Client: The target is a bacterial DUF1330 domain-containing protein: MTARGYVIAHLRNVKFGPDVQRYMEQIEATFELFGGTWLIHGAASEIVEGDWPGDIVIIEFPTLSAARDWYSSPAYQAILSLRTGHMDSRVALVPGVPAGYRSAHTIAKLLAT

The starting nanobody, numbered sequentially, is: QVQLQQSGGGLVQAGGSLRLSCAASGRTSSDYVMGWFRQAPGKEREFVGGIYLDDDSTTYADSVRGRFTISRDDAKATVYLQMNSLKPEDTAVYYCATTVISDYYDEPWVNYIWGQGTQVTVSS

This is the structural model for those sequences.
């Protein structure tokens, strides 16, 4: 099975208003045809170490390529400024692990060299 | 305004094949993505696969990867879902869909356009 792709956002200083509301109303229509689904959508974090100002958003896609295509798509790009104009955000595309992944596989490879 | 007309579908035995078609009318080939969803009775609608029309790259849900293939015929403005090795779990109403960006009071607005739905039934 191909590893999944994740869009991970860290949102700070969110100024909620009409533009951010419209972004939230439209974003699902931009990612669902790429197979995207919500994994985390800004639920309050329980901070256990350090400072963590802001909210976490994670969208899961079937593949990293799908996440990449979504982000660059005309539909998403058309609504992007509704978010970026009203908050400090960091967004990254991150591959998941393949099925059956265990850290022992990586440890064994490193030890065998 | 774009409209999606679906065809294909029907009853097939497990292990069989079907091809669904989704023909677009009323717009240019500037559509960005077309895709397929399905909904079985009592379940939420789920993504099946999509094709990004910029480069024809395809993406599939894990449950269908390797068995379903999306292709298109640009001259006919039609996208196909080829379904092979069908299982009873594939039984559902299949919908094709696209998104359009409309200019609503000089603001971009992203909307779905849905096909009418096609029943696929896979008997064991």
């Amino acid at each position: 099975m191909t590893a999944r792709g994740y869009v991970i956002a860290h949102l700070r200083n969110v100024k909620f208003g009409p533009d951010v509301q419209r972004y939230m109303e439209q974003i699902e229509a931009t990612f669902e045809l790429f197979g995207g689904t919500w994994l985390i959508h800004g639920a309050a974090s329980e901070i256990v170490e350090g400072d963590w100002p802001g909210d976490i958003v994670i969208i899961e896609f079937p593949t990293l390529s799908a996440a990449r295509d979504w982000y660059s798509s005309p539909a998403y790009q058309a609504i992007l400024s509704l978010r970026t104009g009203h908050m400090d955000s960091r967004v990254a595309l991150v591959p998941g692990v393949p099925a059956g992944y265990r850290s022992a596989h990586t440890i064994a490879k490193l030890l065998a060299t | 305004q774009v409209q999606l007309q679906q065809s294909g579908g029907g009853l097939v035995q497990a292990g069989g094949s079907l091809r669904l078609s989704c023909a677009a009318s009323g717009r240019t080939s500037s559509d960005y993505v077309m895709g397929w969803f399905r909904q079985a009775p009592g379940k939420e609608r789920e993504f099946v696969g999509g094709i990004y029309l910029d480069d024809d790259s395809t993406t599939y849900a894990d449950s269908v990867r390797g068995r379903f293939t999306i292709s298109r015929d640009d001259a006919k403005a039609t996208v196909y879902l080829q379904m092979n090795s069908l299982k009873p779990e594939d039984t559902a109403v299949y919908y094709c869909a696209t998104t359009v960006i409309s200019d609503y009071y000089d603001e971009p607005w992203v909307n779905y356009i849905w096909g009418q739905g096609t029943q696929v039934t896979v008997s064991s």

Consultant: Every structure and binding effect discussed here is computed rather than measured.

Client: Would I101H with Y112L be predicted to be an affinity-maturing change?

Consultant: No, predicted affinity erodes sharply. In CDR3, Ile101 rests against target Pro74, Ala75 and Ala78, while histidine only grazes Pro74 and Ala75. Leu112 keeps tyrosine's contact with target Ala29 and Leu33 but loses the hydrogen bond to Glu32. Either loss could matter.

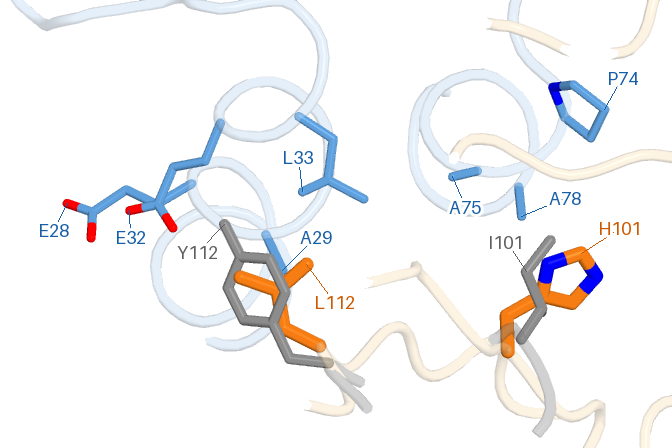
I101H and Y112L near target Glu32, Leu33, Pro74 and Ala75, with old side chains gray, new ones orange and target residues blue. These views use one predicted model apiece and draw its polar contacts as dashes; the text follows the consensus of the predictions, so the two can differ.

Client: What is the net effect on predicted binding of Y32F, G35F, T59P and T99S?

Consultant: A large predicted loss, with no reliable placement on the target. Originally, binder Tyr32 meets target Pro74, Thr59 meets Pro62 and Ala66, and Thr99 meets Leu33. Binder Gly35 also lies near that leucine, so a phenyl ring there may crowd it.

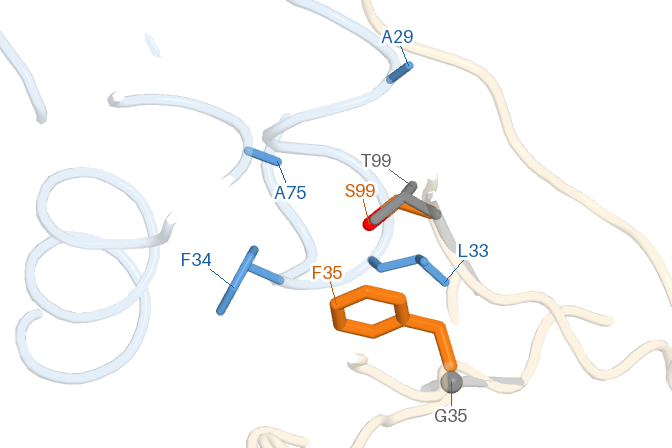
G35F and T99S, overlaid on the earlier pose, near target Ala29, Leu33 and Phe34.

Client: How do G50Y and T59I change modelled affinity?

Consultant: They probably lower it greatly, and the binding geometry becomes uncertain. In CDR2, Gly50 skims target Leu33, where tyrosine may not fit. Isoleucine also removes the hydroxyl from Thr59, beside target Pro62 and Ala66.

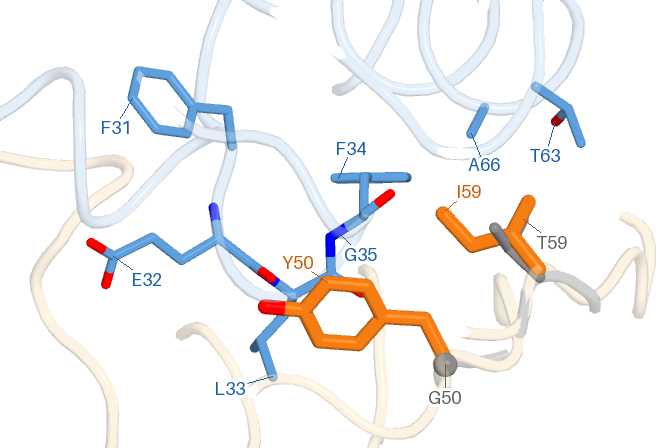
G50Y and T59I, overlaid on the earlier pose, near target Leu33, Phe34 and Ala66.

Client: Would G35S with A97M be expected to raise or lower binding?

Consultant: Lower it steeply, most likely, with no dependable complex to inspect. Binder Gly35 and Ala97 both sit just within reach of target Leu33. Enlarging them may fill space that the leucine needs.

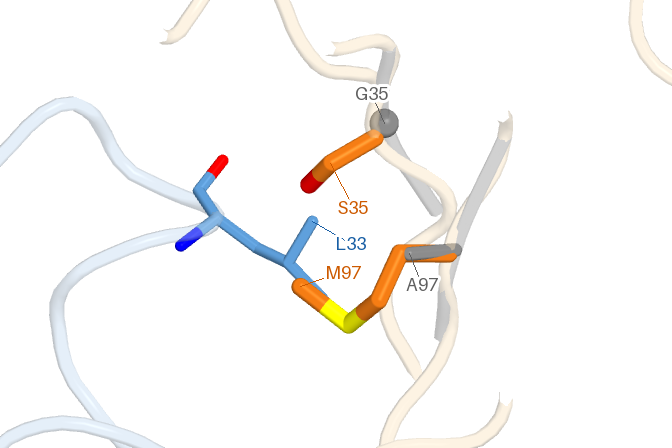
G35S and A97M, overlaid on the earlier pose, near target Leu33.

Client: What happens to predicted binding in the D31P, Y32H variant?

Consultant: It likely goes up, and this becomes the running best. In CDR1, His32 lies against target Pro74 as tyrosine did, and position 31 makes no lasting contact either way. The contacts don't explain the gain, though proline may stiffen the loop.

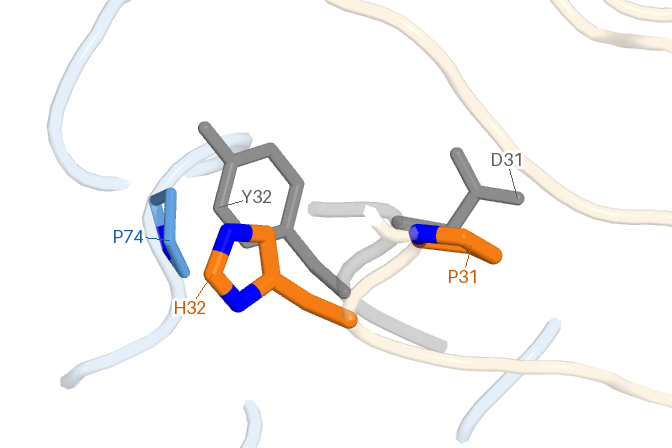
D31P and Y32H near target Pro74.

Client: Would T99N with N111K be expected to mature affinity?

Consultant: No, modelled affinity falls heavily, and no trustworthy arrangement emerges. In the running best, Thr99 touches target Ala29 and Leu33, while Asn111 has no consistent contact. Asparagine changes the shape at the interface and lysine adds charge to CDR3, but their effects can't be separated here.

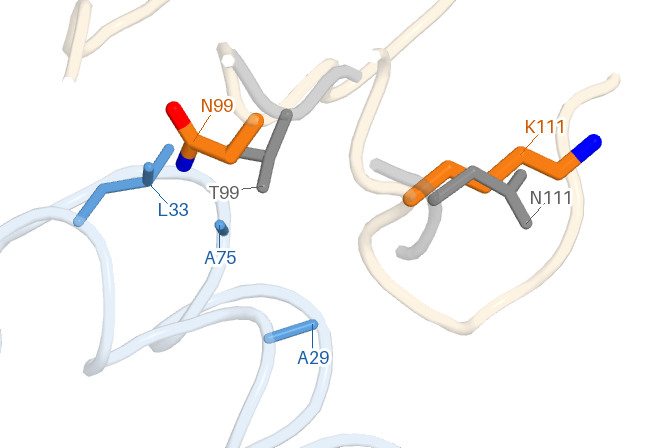
T99N and N111K, overlaid on the earlier pose, near target Ala29, Leu33 and Ala75.

Client: What is the net effect of Y52F, S57F, A97Y and P108E?

Consultant: A large expected loss, with the docking unresolved. Phenylalanine cannot replace the hydrogen bond from Ser57 to target Asp69, and Tyr52, beside target Phe34 and Asp69, loses its hydroxyl. Tyr97 adds bulk near target Leu33, and Glu108 puts charge where proline met target Ala78. Any of these could hurt.

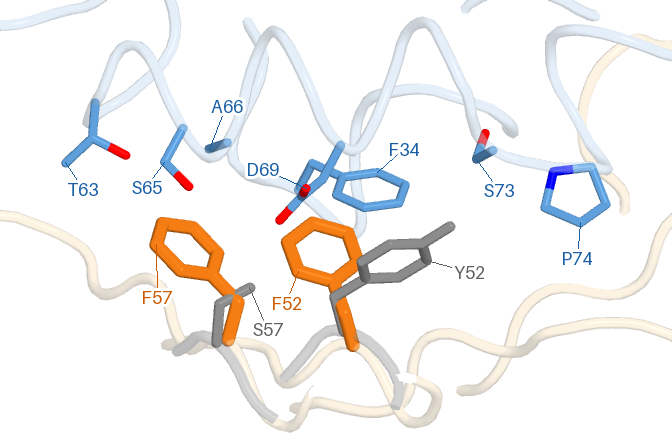
Y52F and S57F, overlaid on the earlier pose, near target Phe34 and Asp69.

Client: How do Y52N, P108V, W109T and Y112L change computed affinity?

Consultant: They probably raise it, and all are carried forward. Val108 keeps the contact with target Ala78 and gains a backbone hydrogen bond to Arg22, plausibly because valine has the amide hydrogen that proline lacks. Asn52 and Thr109 only brush target Asp69 and Gln26, giving up the aromatic contacts with Phe34 and Arg22.

Leu112 covers target Ala29, Glu32 and Leu33 without tyrosine's hydrogen bond. Its success in this company suggests that I101H was the greater liability earlier.

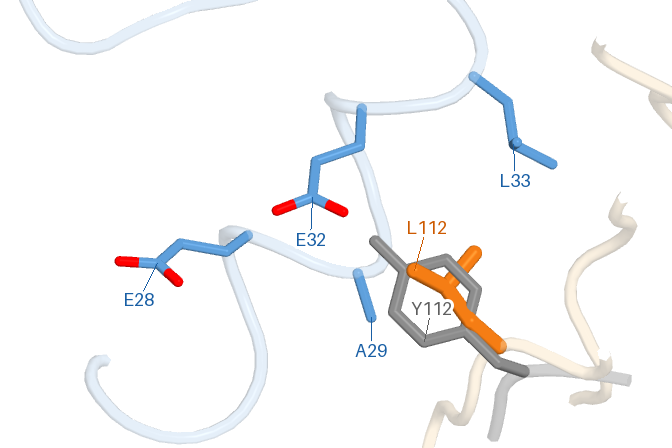
Y112L near target Ala29, Glu32 and Leu33.

Client: Relative to the running best, would T59V with V110H be predicted to raise or lower binding?

Consultant: Lower it substantially, most likely, leaving no credible placement. Val110 nestles among target Ala29, Thr30 and Ala75, with a backbone hydrogen bond to Gln26. Histidine may be too large and polar for that spot, although Thr59 also loses its hydroxyl.

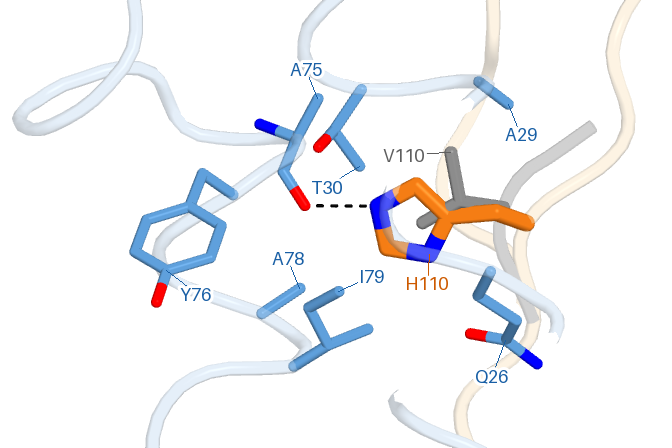
V110H near target Gln26, Ala29, Thr30 and Ala75.

Client: What happens to modelled binding with G50D and L112F?

Consultant: It likely drops a long way. Asp50 brings charge to the edge of the hydrophobic target residues Leu33 and Phe34, and Phe112 loses leucine's contact with Leu33. Ile101 gains target Ala78, but Val108 loses its hydrogen bond and Val110 leaves target Ala29, suggesting that CDR3 shifts.

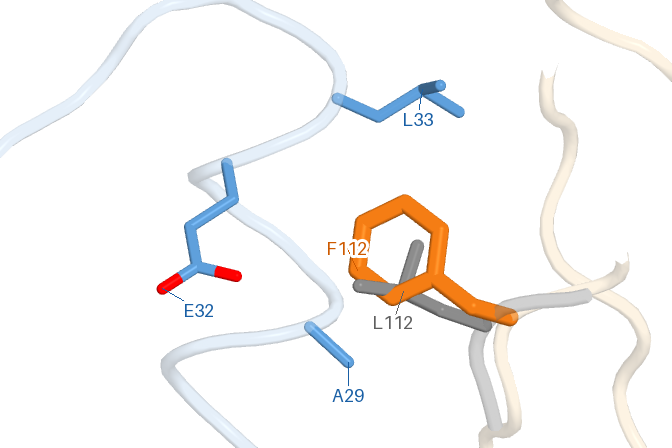
L112F near target Ala29, Glu32 and Leu33.

Client: Would E107S with V110W be expected to mature affinity?

Consultant: No, predicted affinity erodes badly, and the binder finds no convincing position. Serine removes the acidic side chain that lay against target Arg22. Tryptophan probably overfills the space that Val110 occupies between the target helices bearing Ala29 and Ala75.

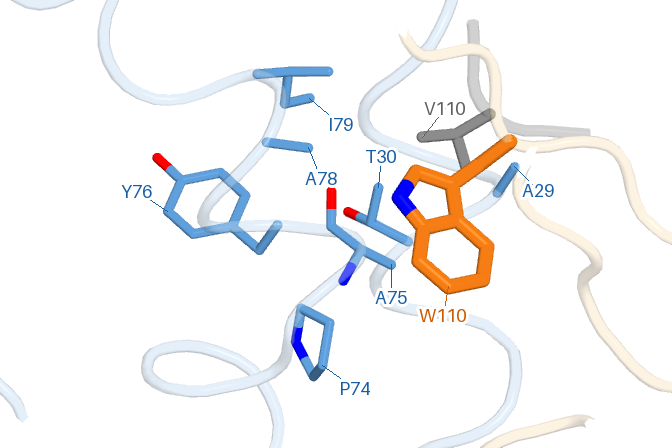
V110W near target Ala29, Thr30, Ala75 and Ile79.

Client: What is the net effect of D55N and T99N?

Consultant: A predicted net gain, giving a new running best. Asp55 sat close to target Asp69, so neutral asparagine should ease the repulsion. Asn99 keeps threonine's contact with target Leu33 and adds a hydrogen bond to the backbone of Ala29. Elsewhere, Thr109 settles against target Gln26, while framework Phe47 loses Leu33.

Either mutation could carry the gain. The earlier loss with T99N may therefore reflect N111K or the different background.

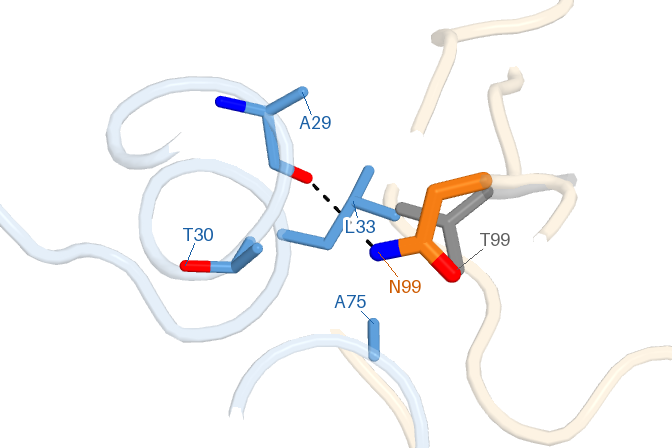
T99N near target Ala29, Thr30 and Leu33.

Client: How do V33M, N99P, D103T and L112Y change predicted affinity?

Consultant: They probably lower it markedly. Pro99 still meets target Leu33 but cannot donate the hydrogen bond to Ala29, and Thr109 slips off target Gln26. Tyr112 gains hydrogen bonds to the backbone of target Ala29 and Leu33, apparently without compensating. Met33 keeps valine's contacts with target Leu33 and Phe34, and position 103 stays clear of the interface.

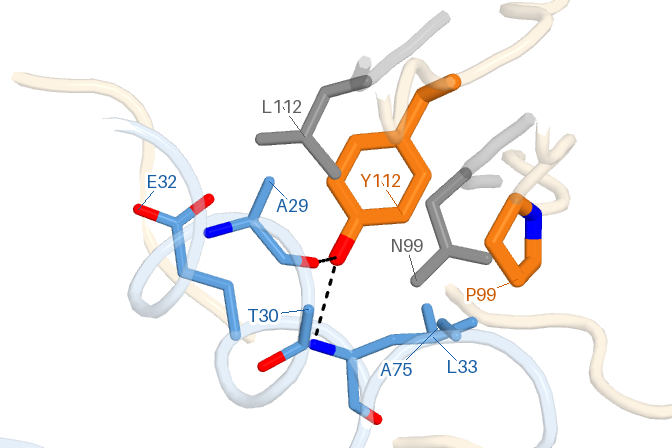
N99P and L112Y near target Ala29, Glu32 and Leu33.

Client: Would V33A, D54P, S102D and D106G be expected to raise or lower binding?

Consultant: Neither, most likely, so the running best stands. Ala33 still reaches target Leu33 and Phe34, position 54 loses only a glancing touch with target Pro74, and positions 102 and 106 make no stable contact. Asn52 gains contact with target Phe34 and Asp69, and Asn55 hydrogen-bonds to Asp69, while Thr109 loses Gln26. These shifts may cancel.

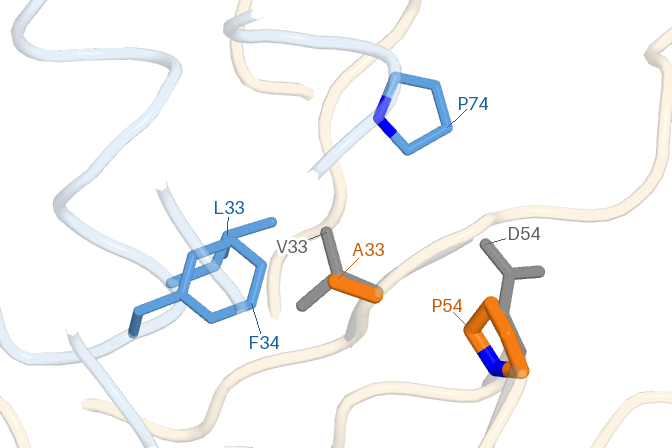
V33A and D54P near target Leu33, Phe34 and Pro74.

Client: What happens to computed binding with H32Y and S57K?

Consultant: It likely goes down. Tyr32 keeps the contact with target Pro74 and adds a hydrogen bond to the backbone of Ala75. Lys57 trades serine's hydrogen bond to target Asp69 for a salt bridge and also bonds to Ser65, while Thr59 loses target Ala66. These mostly attractive changes don't explain the decline, though ordering and desolvating a lysine can be costly.

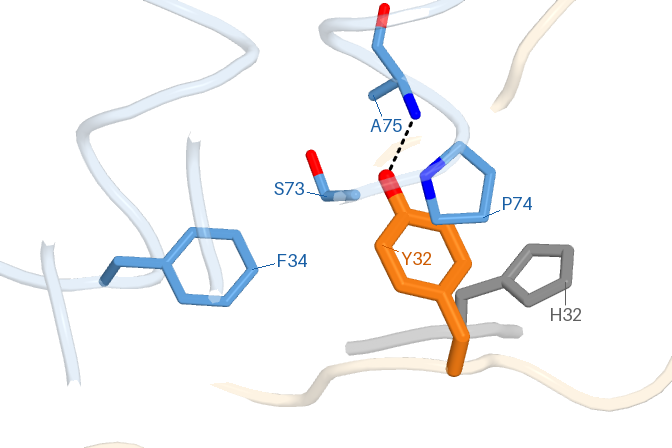
H32Y near target Pro74 and Ala75.

Client: Would T98W with V110Y be predicted to mature affinity?

Consultant: No, computed affinity falls sharply. Trp98 only skims target Leu33, as threonine did. Tyr110 abandons target Gln26, Ala29 and Thr30 and lies against Pro74, Ala75 and Ala78. It seems to displace Ile101, which loses Pro74 and Ala75, and Asn99 loses its hydrogen bond too.

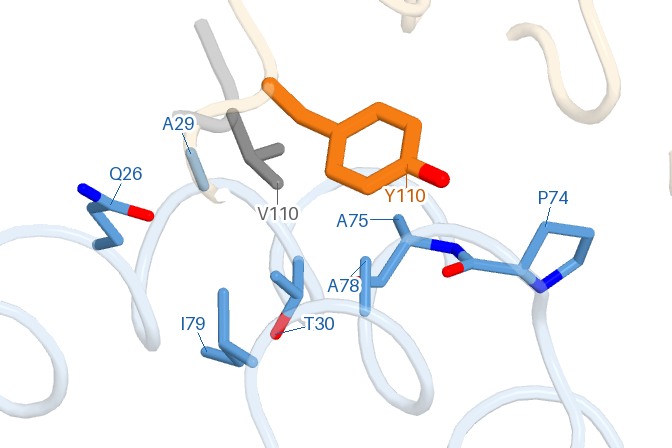
V110Y near target Ala29, Pro74, Ala75 and Ala78.

Client: What is the net effect of D54G, D103V, D106G and E107L?

Consultant: No net effect is predicted, and none is kept. The replaced aspartates have little or no target contact. Leu107 gives up glutamate's salt bridge to target Arg22, and Thr109 loses Gln26. That bridge thus looks dispensable here, which points toward V110W as the earlier problem alongside E107S.

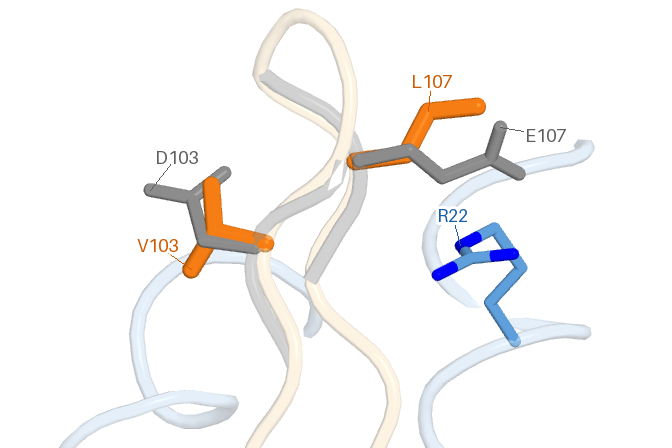
E107L and D103V, with target Arg22.

Client: How do V110P and L112D change modelled affinity?

Consultant: They probably lower it severely, with no well-defined complex. Proline lacks a backbone amide hydrogen, which may cost position 110 its bond to target Gln26. Asp112 puts charge where leucine covered target Ala29 and Leu33, near the acidic Glu32.

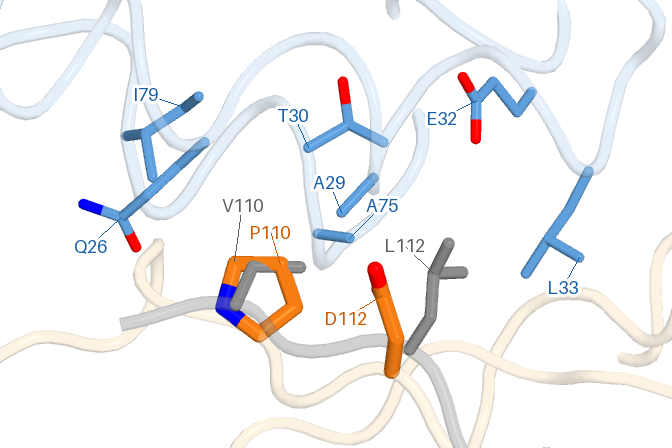
V110P and L112D, overlaid on the earlier pose, near target Gln26, Ala29, Glu32 and Leu33.

Client: Would V33L with T109P be predicted to raise or lower binding?

Consultant: Lower it considerably, most likely. Binder Leu33 keeps valine's contacts with target Leu33 and Phe34, but Pro109 only grazes target Gln26. His32 leaves target Pro74, and Asn99 and Val108 lose their hydrogen bonds. The larger leucine may push the binder outward, or proline may distort CDR3.

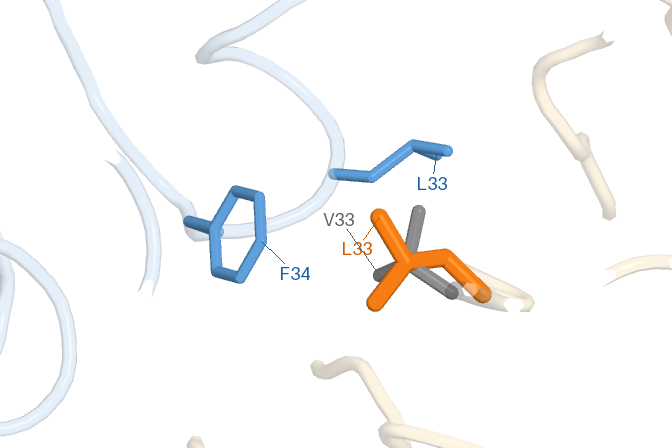
V33L near target Leu33 and Phe34.

Client: Which design is best overall?

Consultant: The one carrying D31P, Y32H, Y52N, D55N, T99N, P108V, W109T and Y112L. It has a confidently modelled interface and is predicted to bind far better than the start.

Its sequence is: QVQLQQSGGGLVQAGGSLRLSCAASGRTSSPHVMGWFRQAPGKEREFVGGINLDNDSTTYADSVRGRFTISRDDAKATVYLQMNSLKPEDTAVYYCATNVISDYYDEVTVNLIWGQGTQVTVSS

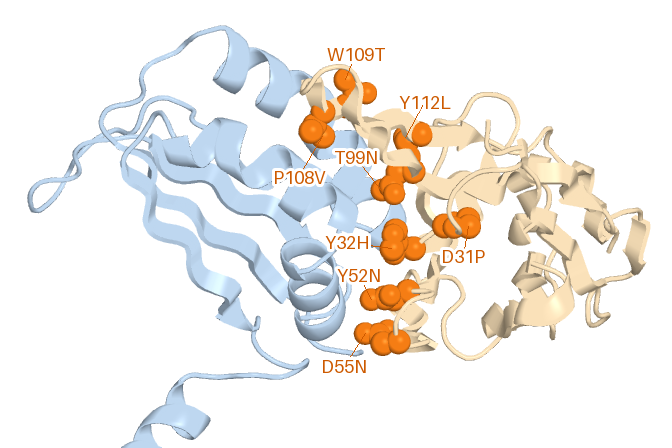
The whole final complex, with the target pale blue, the binder pale orange and side chains that differ from the start as orange spheres.

Client: What does this target want from a binder?

Consultant: The predictions favor a close, mostly hydrophobic fit around target Ala29, Leu33 and Phe34, supplied by binder Val33, Leu112 and framework Phe37 and Phe47. They favor compact Val110 between the target's helices, with Ile101 and His32 against the Pro74 region and Thr59 against Pro62 and Ala66. Every variant replacing Val110 or Thr59 is predicted to fare much worse.

The favored polar contacts are hydrogen bonds from Asn99 to target Ala29, from the backbones of Val108 and Val110 to Arg22 and Gln26, and from Ser57 to Asp69. A neutral residue at binder position 55 seems to suit that aspartate. Framework Asp62 pairs with target Arg4, while the salt bridge from Glu107 appears optional.

The predictions argue against enlarging binder Gly35, Gly50 or Ala97, going beyond valine's size at 33 or 110, placing charge beside target Leu33, and putting proline at 99 or 108 to 110. Because the mutations come in groups, these preferences are inferences, and added hydrogen bonds or salt bridges alone do not ensure better predicted binding.